# Tuning a minibinder against an odorant-binding protein

The target was an odorant-binding protein from the gambiae species complex.

Target sequence: MLTIVVATSICLMATASANAPKSLSPELLQQMGQFRSECLRETGTTDEQIEQFNSPQSVQASHELQCYMYCMFRLHNVTRPNGELDLIDVYHAIPKQFNSIALKVLAKCNKSTGPIADACERAYSHHRCWKETEPEHYHLF

Starting binder sequence: DNELFEDIKSAVKYQVRRNREPIEEEGEDPEAVERELRDIVEKLIQVLRREAGSTPEEERELLELMN

Predicted starting complex, target first:
Amino acid sequence: MLTIVVATSICLMATASANAPKSLSPELLQQMGQFRSECLRETGTTDEQIEQFNSPQSVQASHELQCYMYCMFRLHNVTRPNGELDLIDVYHAIPKQFNSIALKVLAKCNKSTGPIADACERAYSHHRCWKETEPEHYHLF
Amino acid sequence: DNELFEDIKSAVKYQVRRNREPIEEEGEDPEAVERELRDIVEKLIQVLRREAGSTPEEERELLELMN
């Protein structure tokens, strides 16, 4: 009788991202994990490519990884139809505890994409600028 | 020599221009978009004060970009 209820409860422990910053809420980490899984599948990007890009000195990204970055922007609703970032939308997508770092990075990097026609390359140019601007706070999910 | 002020000024100018372009995003409320930009600019001013310091003239200049 009661054993059936206990068995169904065992599945509640899936979810911790091994690479996520420890200060993020569990709900945010779960949402980001869902978007990550979708974008890995869409672009063919691998976990190893993401981990390699998180290495402190790495700034190079394959086109697959660049498209992963664009996919993540798209799922967070921070892009215009032409693939450009919107300062207001990015601000709303970033957790409130990081607002001042995020606003500083956006101020510096919100203008770096002018002639780039490829949306994946535009997304990458923002990520590279962010990483170069705040290397100690940058993390690619 | 306030690099952060110049960066913020450039980003706000860019966003104001973007917000005024005719964009076919159905359901956007132009007044809500302007309120959110003003809120963000006020927060950017707080970041400027904390990180680099600012003058009242610099803060006024940033707010006036939205006019």

Every structure and every change in binding here came from computation, not from measurement.

## Along the two binding helices

Let's begin with K43->Y, on the binder's second helix, where the lysine rested against the target's Y91. The way I read the prediction, this was a loss for binding, so the starting design remained the template, the best design so far and the base for the next variant. The variant found no reliable placement on the target. I suspect a rigid ring fitted less easily than a flexible lysine.

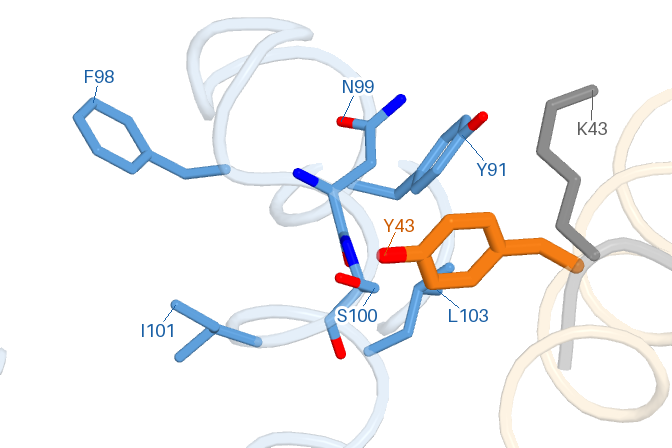
K43->Y overlaid on the template's pose near target Y91, S100 and L103, with the old side chain gray, the new one orange and target residues blue. These views use one predicted model apiece and draw its polar contacts as dashes; some don't hold up in repeat predictions, and the text doesn't count them.

R18->H changed a first-helix arginine that lay against the target's R80, despite their like charges, and formed a salt bridge with its E84. Once histidine was introduced, the design became a weaker binder in the model. Its pose was uncertain, but a shorter, mostly neutral side chain would probably struggle to keep that bridge.

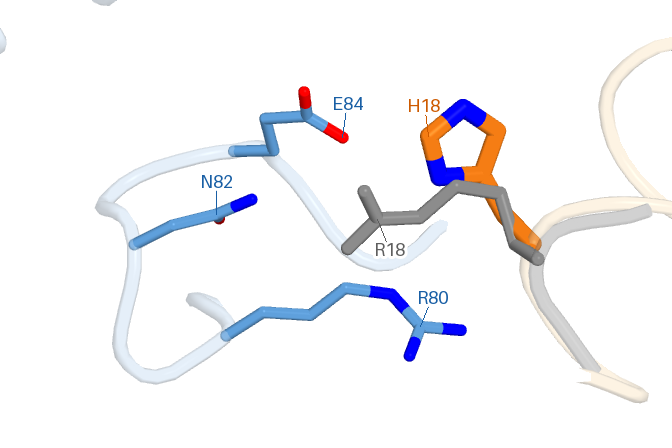
R18->H beside target R80, N82 and E84.

V47->W enlarged a second-helix valine that touched the target's L103. The model said this weakened the interface. It offered no trustworthy pose, so crowding by the large ring was only my guess at the cause.

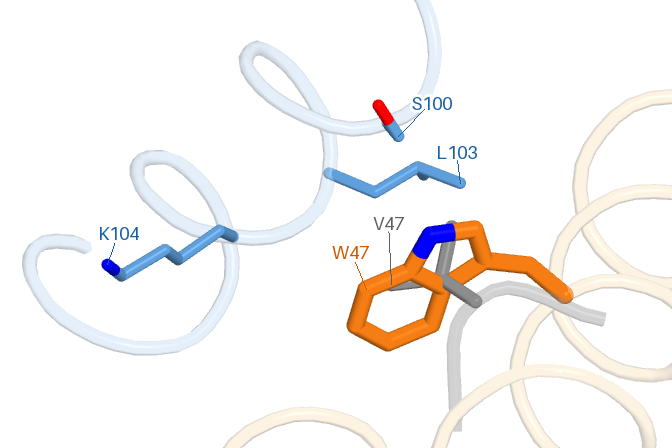
V47->W with target S100, L103 and K104.

A11->K put a long, charged side chain on the first helix, where alanine met the target's A107. Had it gone ahead, the template would have remained the better predicted binder. The variant had no dependable pose. A positive charge may have been unwelcome on a nonpolar patch flanked by the target's K108 and K111.

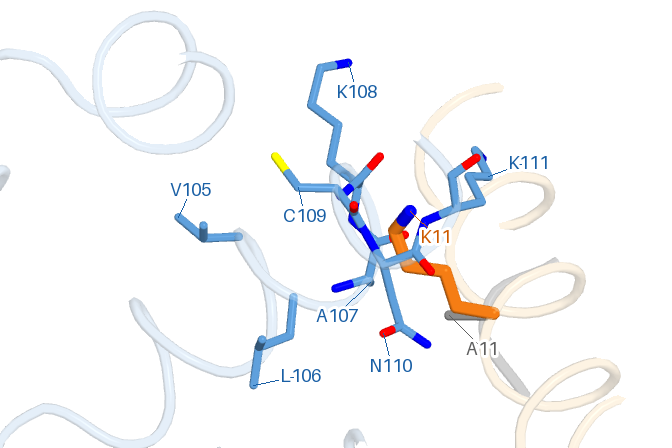
A11->K overlaid on the template's pose near target L106, A107, K108 and K111.

## The first helix, end to end

P22->R replaced a first-helix proline that had no lasting contact with the target. As I saw it, this was a large predicted gain for binding, and the variant became the template. The arginine formed salt bridges with the target's D86 and D89 and leaned on its I88. Elsewhere, binder R18 paired with target D86, binder E21 paired with target R80, and binder L4 met target K108, while binder Y14 and V47 let go of target N110 and L103, respectively. A positive charge probably suited this acidic patch, though removing a proline may also have steadied the helix.

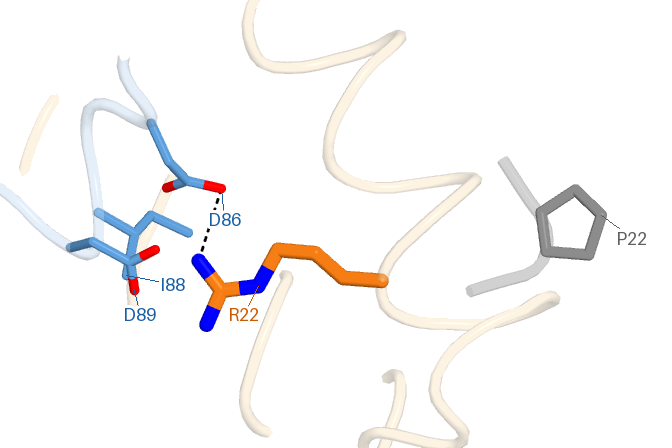
P22->R with target D86, I88 and D89, the earlier binder overlaid on the new pose.

L4->Y altered the leucine now resting against the target's K108. With tyrosine introduced, the design was predicted to bind more weakly. The ring lay against target K104 instead. Binder Y14 picked up target K111 and S112, but the bridges from binder E21 to target R80 and binder R22 to target D89 disappeared. Perhaps the larger residue shifted the whole helix.

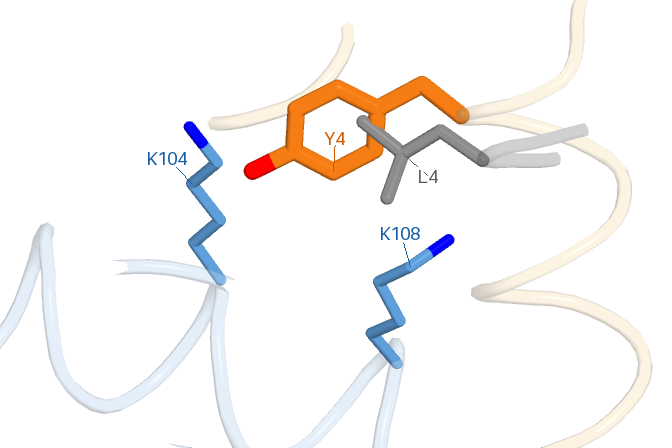
L4->Y beside target K104 and K108.

A11->F placed an aromatic ring where alanine touched the target's A107 and N110. The model said this greatly strengthened the interface, and the mutation joined the template. Phenylalanine kept both contacts and reached the target's L87 and L106. Binder S10 gained a hydrogen bond to target N110, while binder Q15 lost its hydrogen bonds to target D86 and the L87 backbone. I inferred that alanine had left a hydrophobic hollow unfilled, and that lysine's trouble had been more about charge than size.

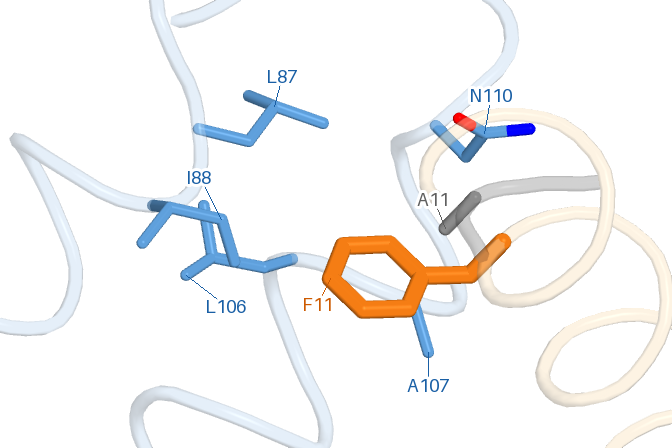
A11->F among target L87, I88, L106, A107 and N110.

E21->A trimmed the glutamate that paired with the target's R80. Had it gone ahead, the template would have been roughly matched in predicted binding, so it was not kept. Alanine made no steady contact, while binder Y14 gained a hydrogen bond to target E84. Either the bridge was worth little or the new bond made up for it.

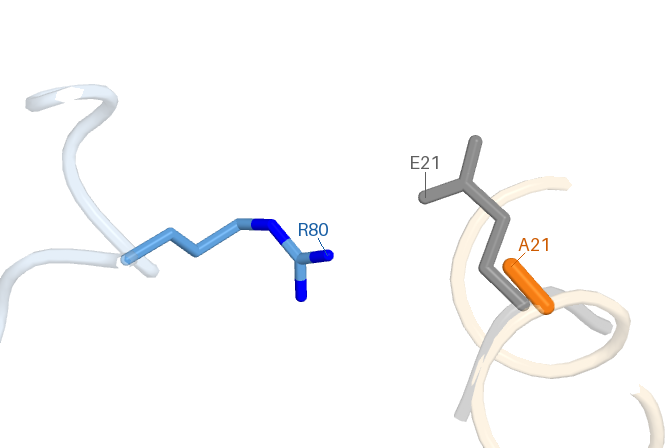
E21->A near target R80.

## The second helix and the target's S100 to K104

K43->W replaced a lysine that by now lay against the target's L103. To my eye, the prediction showed a large loss for binding. No convincing pose emerged to explain it, but with tyrosine also disfavored, this position seemed poorly suited to bulky rings, or reliant on its charge.

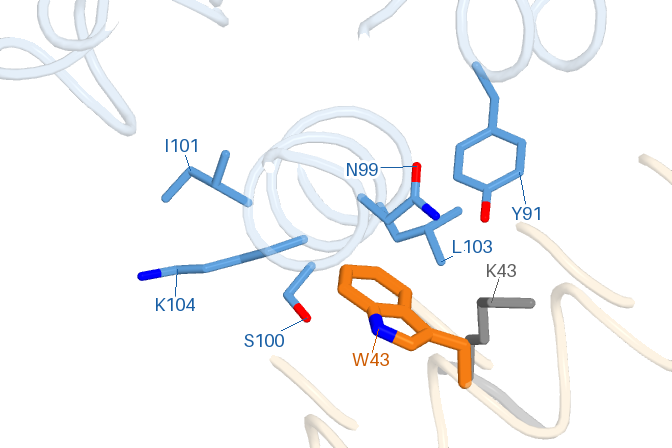
K43->W overlaid on the template's pose near target Y91, N99, S100 and L103.

E51->D shortened a glutamate that both lay along the target's K104 and formed a salt bridge with it. Once aspartate was in, modelled binding was neither appreciably tighter nor weaker, and the template stood. The bridge survived without the packing, which suggested that the extra carbon added little.

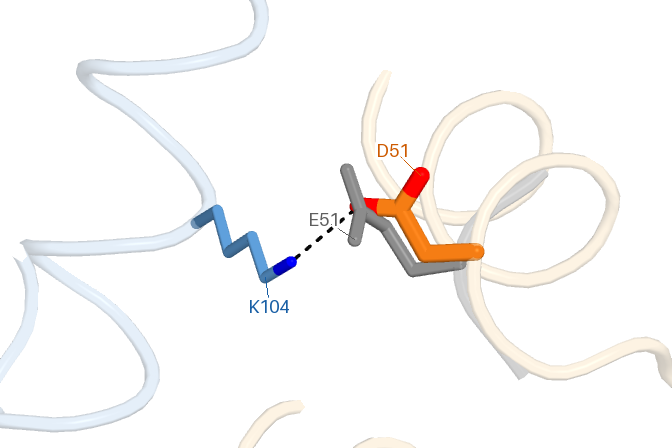
E51->D beside target K104.

V47->Q put a polar amide where valine nestled against the target's S100 and K104. The model said this weakened the interface severely. Glutamine traded that packing for a hydrogen bond to the S100 backbone, and target K108 lost binder L4 while pairing with binder E3. The new polar contacts probably could not repay the loss of a compact, nonpolar fit.

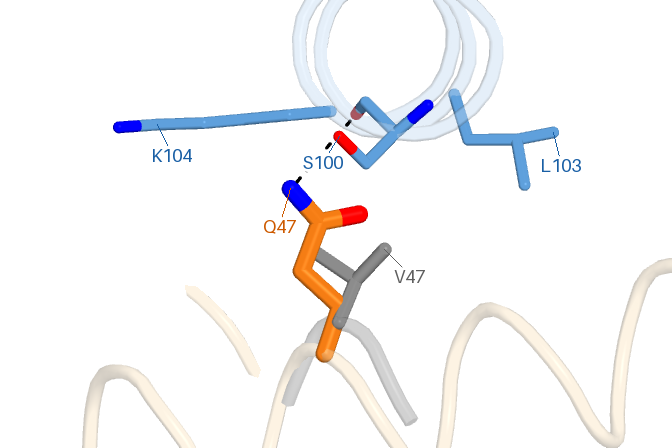
V47->Q with target S100, L103 and K104.

## Around the target's L87 and I88

Q15->L changed a first-helix glutamine whose remaining contact was with the target's I88. If it went ahead, the prediction ran, the template would be outperformed as a binder, and so the mutation was carried forward. Leucine kept the I88 contact. Binder Y14 gained a hydrogen bond to the backbone of target L87, and binder R18 settled against target D86 and I88, although binder I40 left I88. With glutamine's hydrogen bonds already gone, a hydrophobic side chain was likely the better partner for isoleucine.

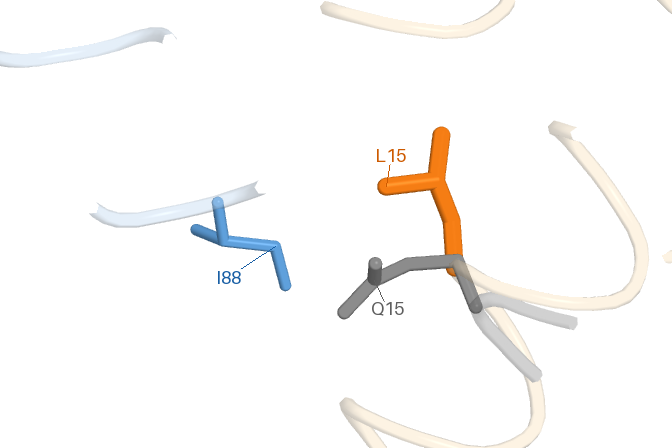
Q15->L beside target I88.

## Around the rim of the interface

R50->G removed a second-helix side chain that hydrogen-bonded to the target's S100. The way I saw it, this was a non-event for predicted binding, and the template kept its arginine. Glycine made no stable contact, so the bond apparently contributed little.

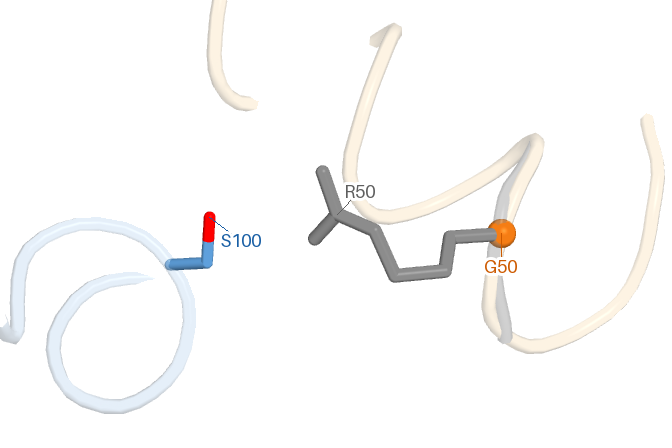
R50->G near target S100.

E3->I changed a glutamate near the binder's amino terminus that had no regular partner on the target. With isoleucine introduced, the design was expected to bind about as well as before, and it was set aside. The new residue only grazed target K108, probably burying too little surface to matter, and binder K43 slipped off target L103.

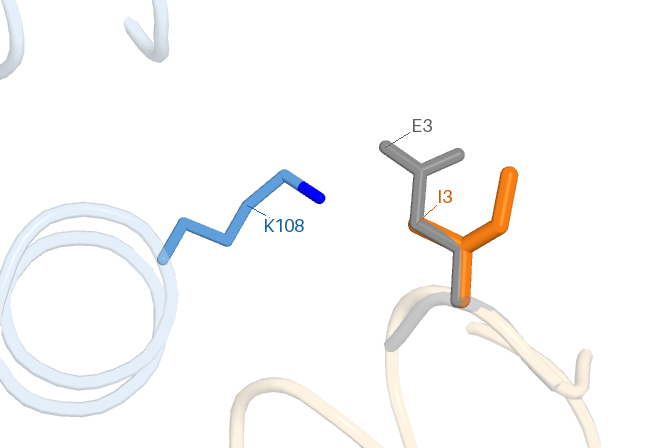
E3->I near target K108.

V47->W came up again on the current template, where valine contacted the target's S100 and K104. The model said it weakened the interface here too. Tryptophan kept both neighbors and binder S10 reached target K111, but binder K43 lost target L103, and binder E51 lost its packing and salt bridge with target K104. The ring seemed to find room at the expense of the rest of its helix.

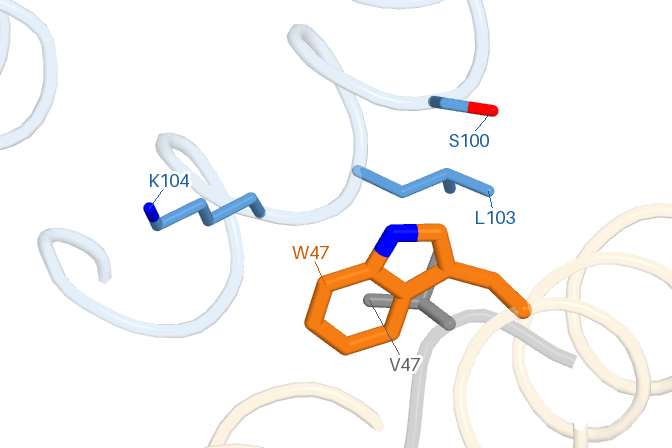
V47->W among target S100, L103 and K104.

S10->E replaced the first-helix serine that hydrogen-bonded to the target's N110. Had it gone ahead, it would have about equalled the template in computed binding, so serine stayed. Glutamate merely brushed N110, suggesting that this hydrogen bond was also dispensable.

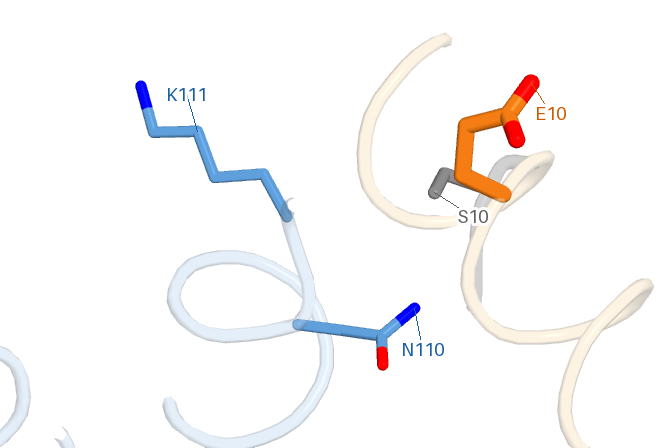
S10->E beside target N110 and K111.

R50->E reversed the charge of the arginine that bonded to the target's S100. I read the prediction as no real change in binding, and the template was retained. Glutamate found no steady partner. Together with the glycine variant, this implied that neither size nor charge mattered much here.

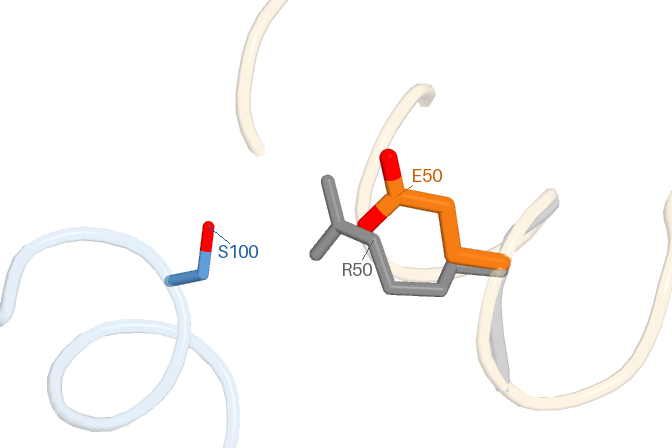
R50->E near target S100.

E21->W swapped the glutamate bridging to the target's R80 for a large ring. Once it was introduced, the design became neither a tighter nor a weaker binder in the model, and it was not adopted. Tryptophan only skimmed R80. As with alanine, the salt bridge appeared to be optional.

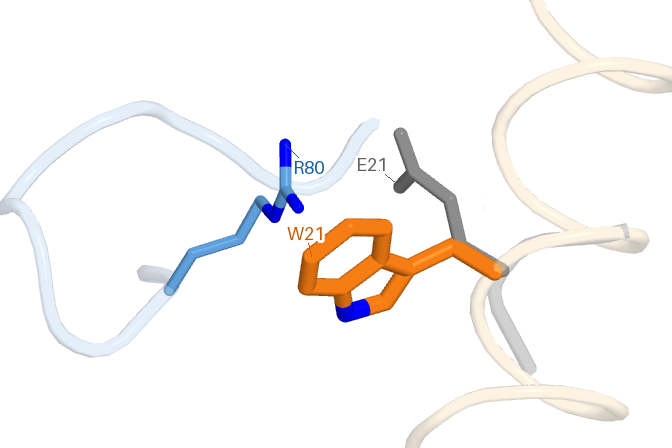
E21->W near target R80.

## The interface as a whole

The best design overall carried P22->R + A11->F + Q15->L. It was predicted to bind far better than the start, with a confidently modelled interface.

Final binder sequence: DNELFEDIKSFVKYLVRRNRERIEEEGEDPEAVERELRDIVEKLIQVLRREAGSTPEEERELLELMN

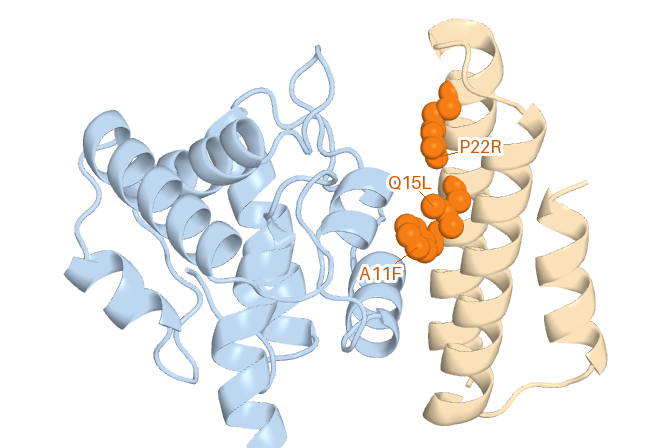
The whole final complex, with the target pale blue, the binder pale orange and the side chains that differ from the start as orange spheres.

So what did this target want? On the binder's first helix, the predictions favored a large hydrophobic residue at position 11, against target L87, L106 and A107. With that in place, they favored leucine at 15, against target I88. They also preferred arginines at 18 and 22, near the target's acidic D86. In the final model R18 held the salt bridge there and R22 kept only its packing on I88, so charge may not have been the whole benefit at 22.

On the second helix, they favored a compact, nonpolar valine at 47, against target S100 and K104, and a flexible lysine at 43, beside target L103. Binder positions 3, 10, 21, 50 and 51 tolerated what was tried, even where a polar contact vanished.

The predictions argued against aromatic rings at binder positions 4, 43 and 47, glutamine at 47, histidine at 18, and lysine at 11, where the target offered a largely nonpolar surface.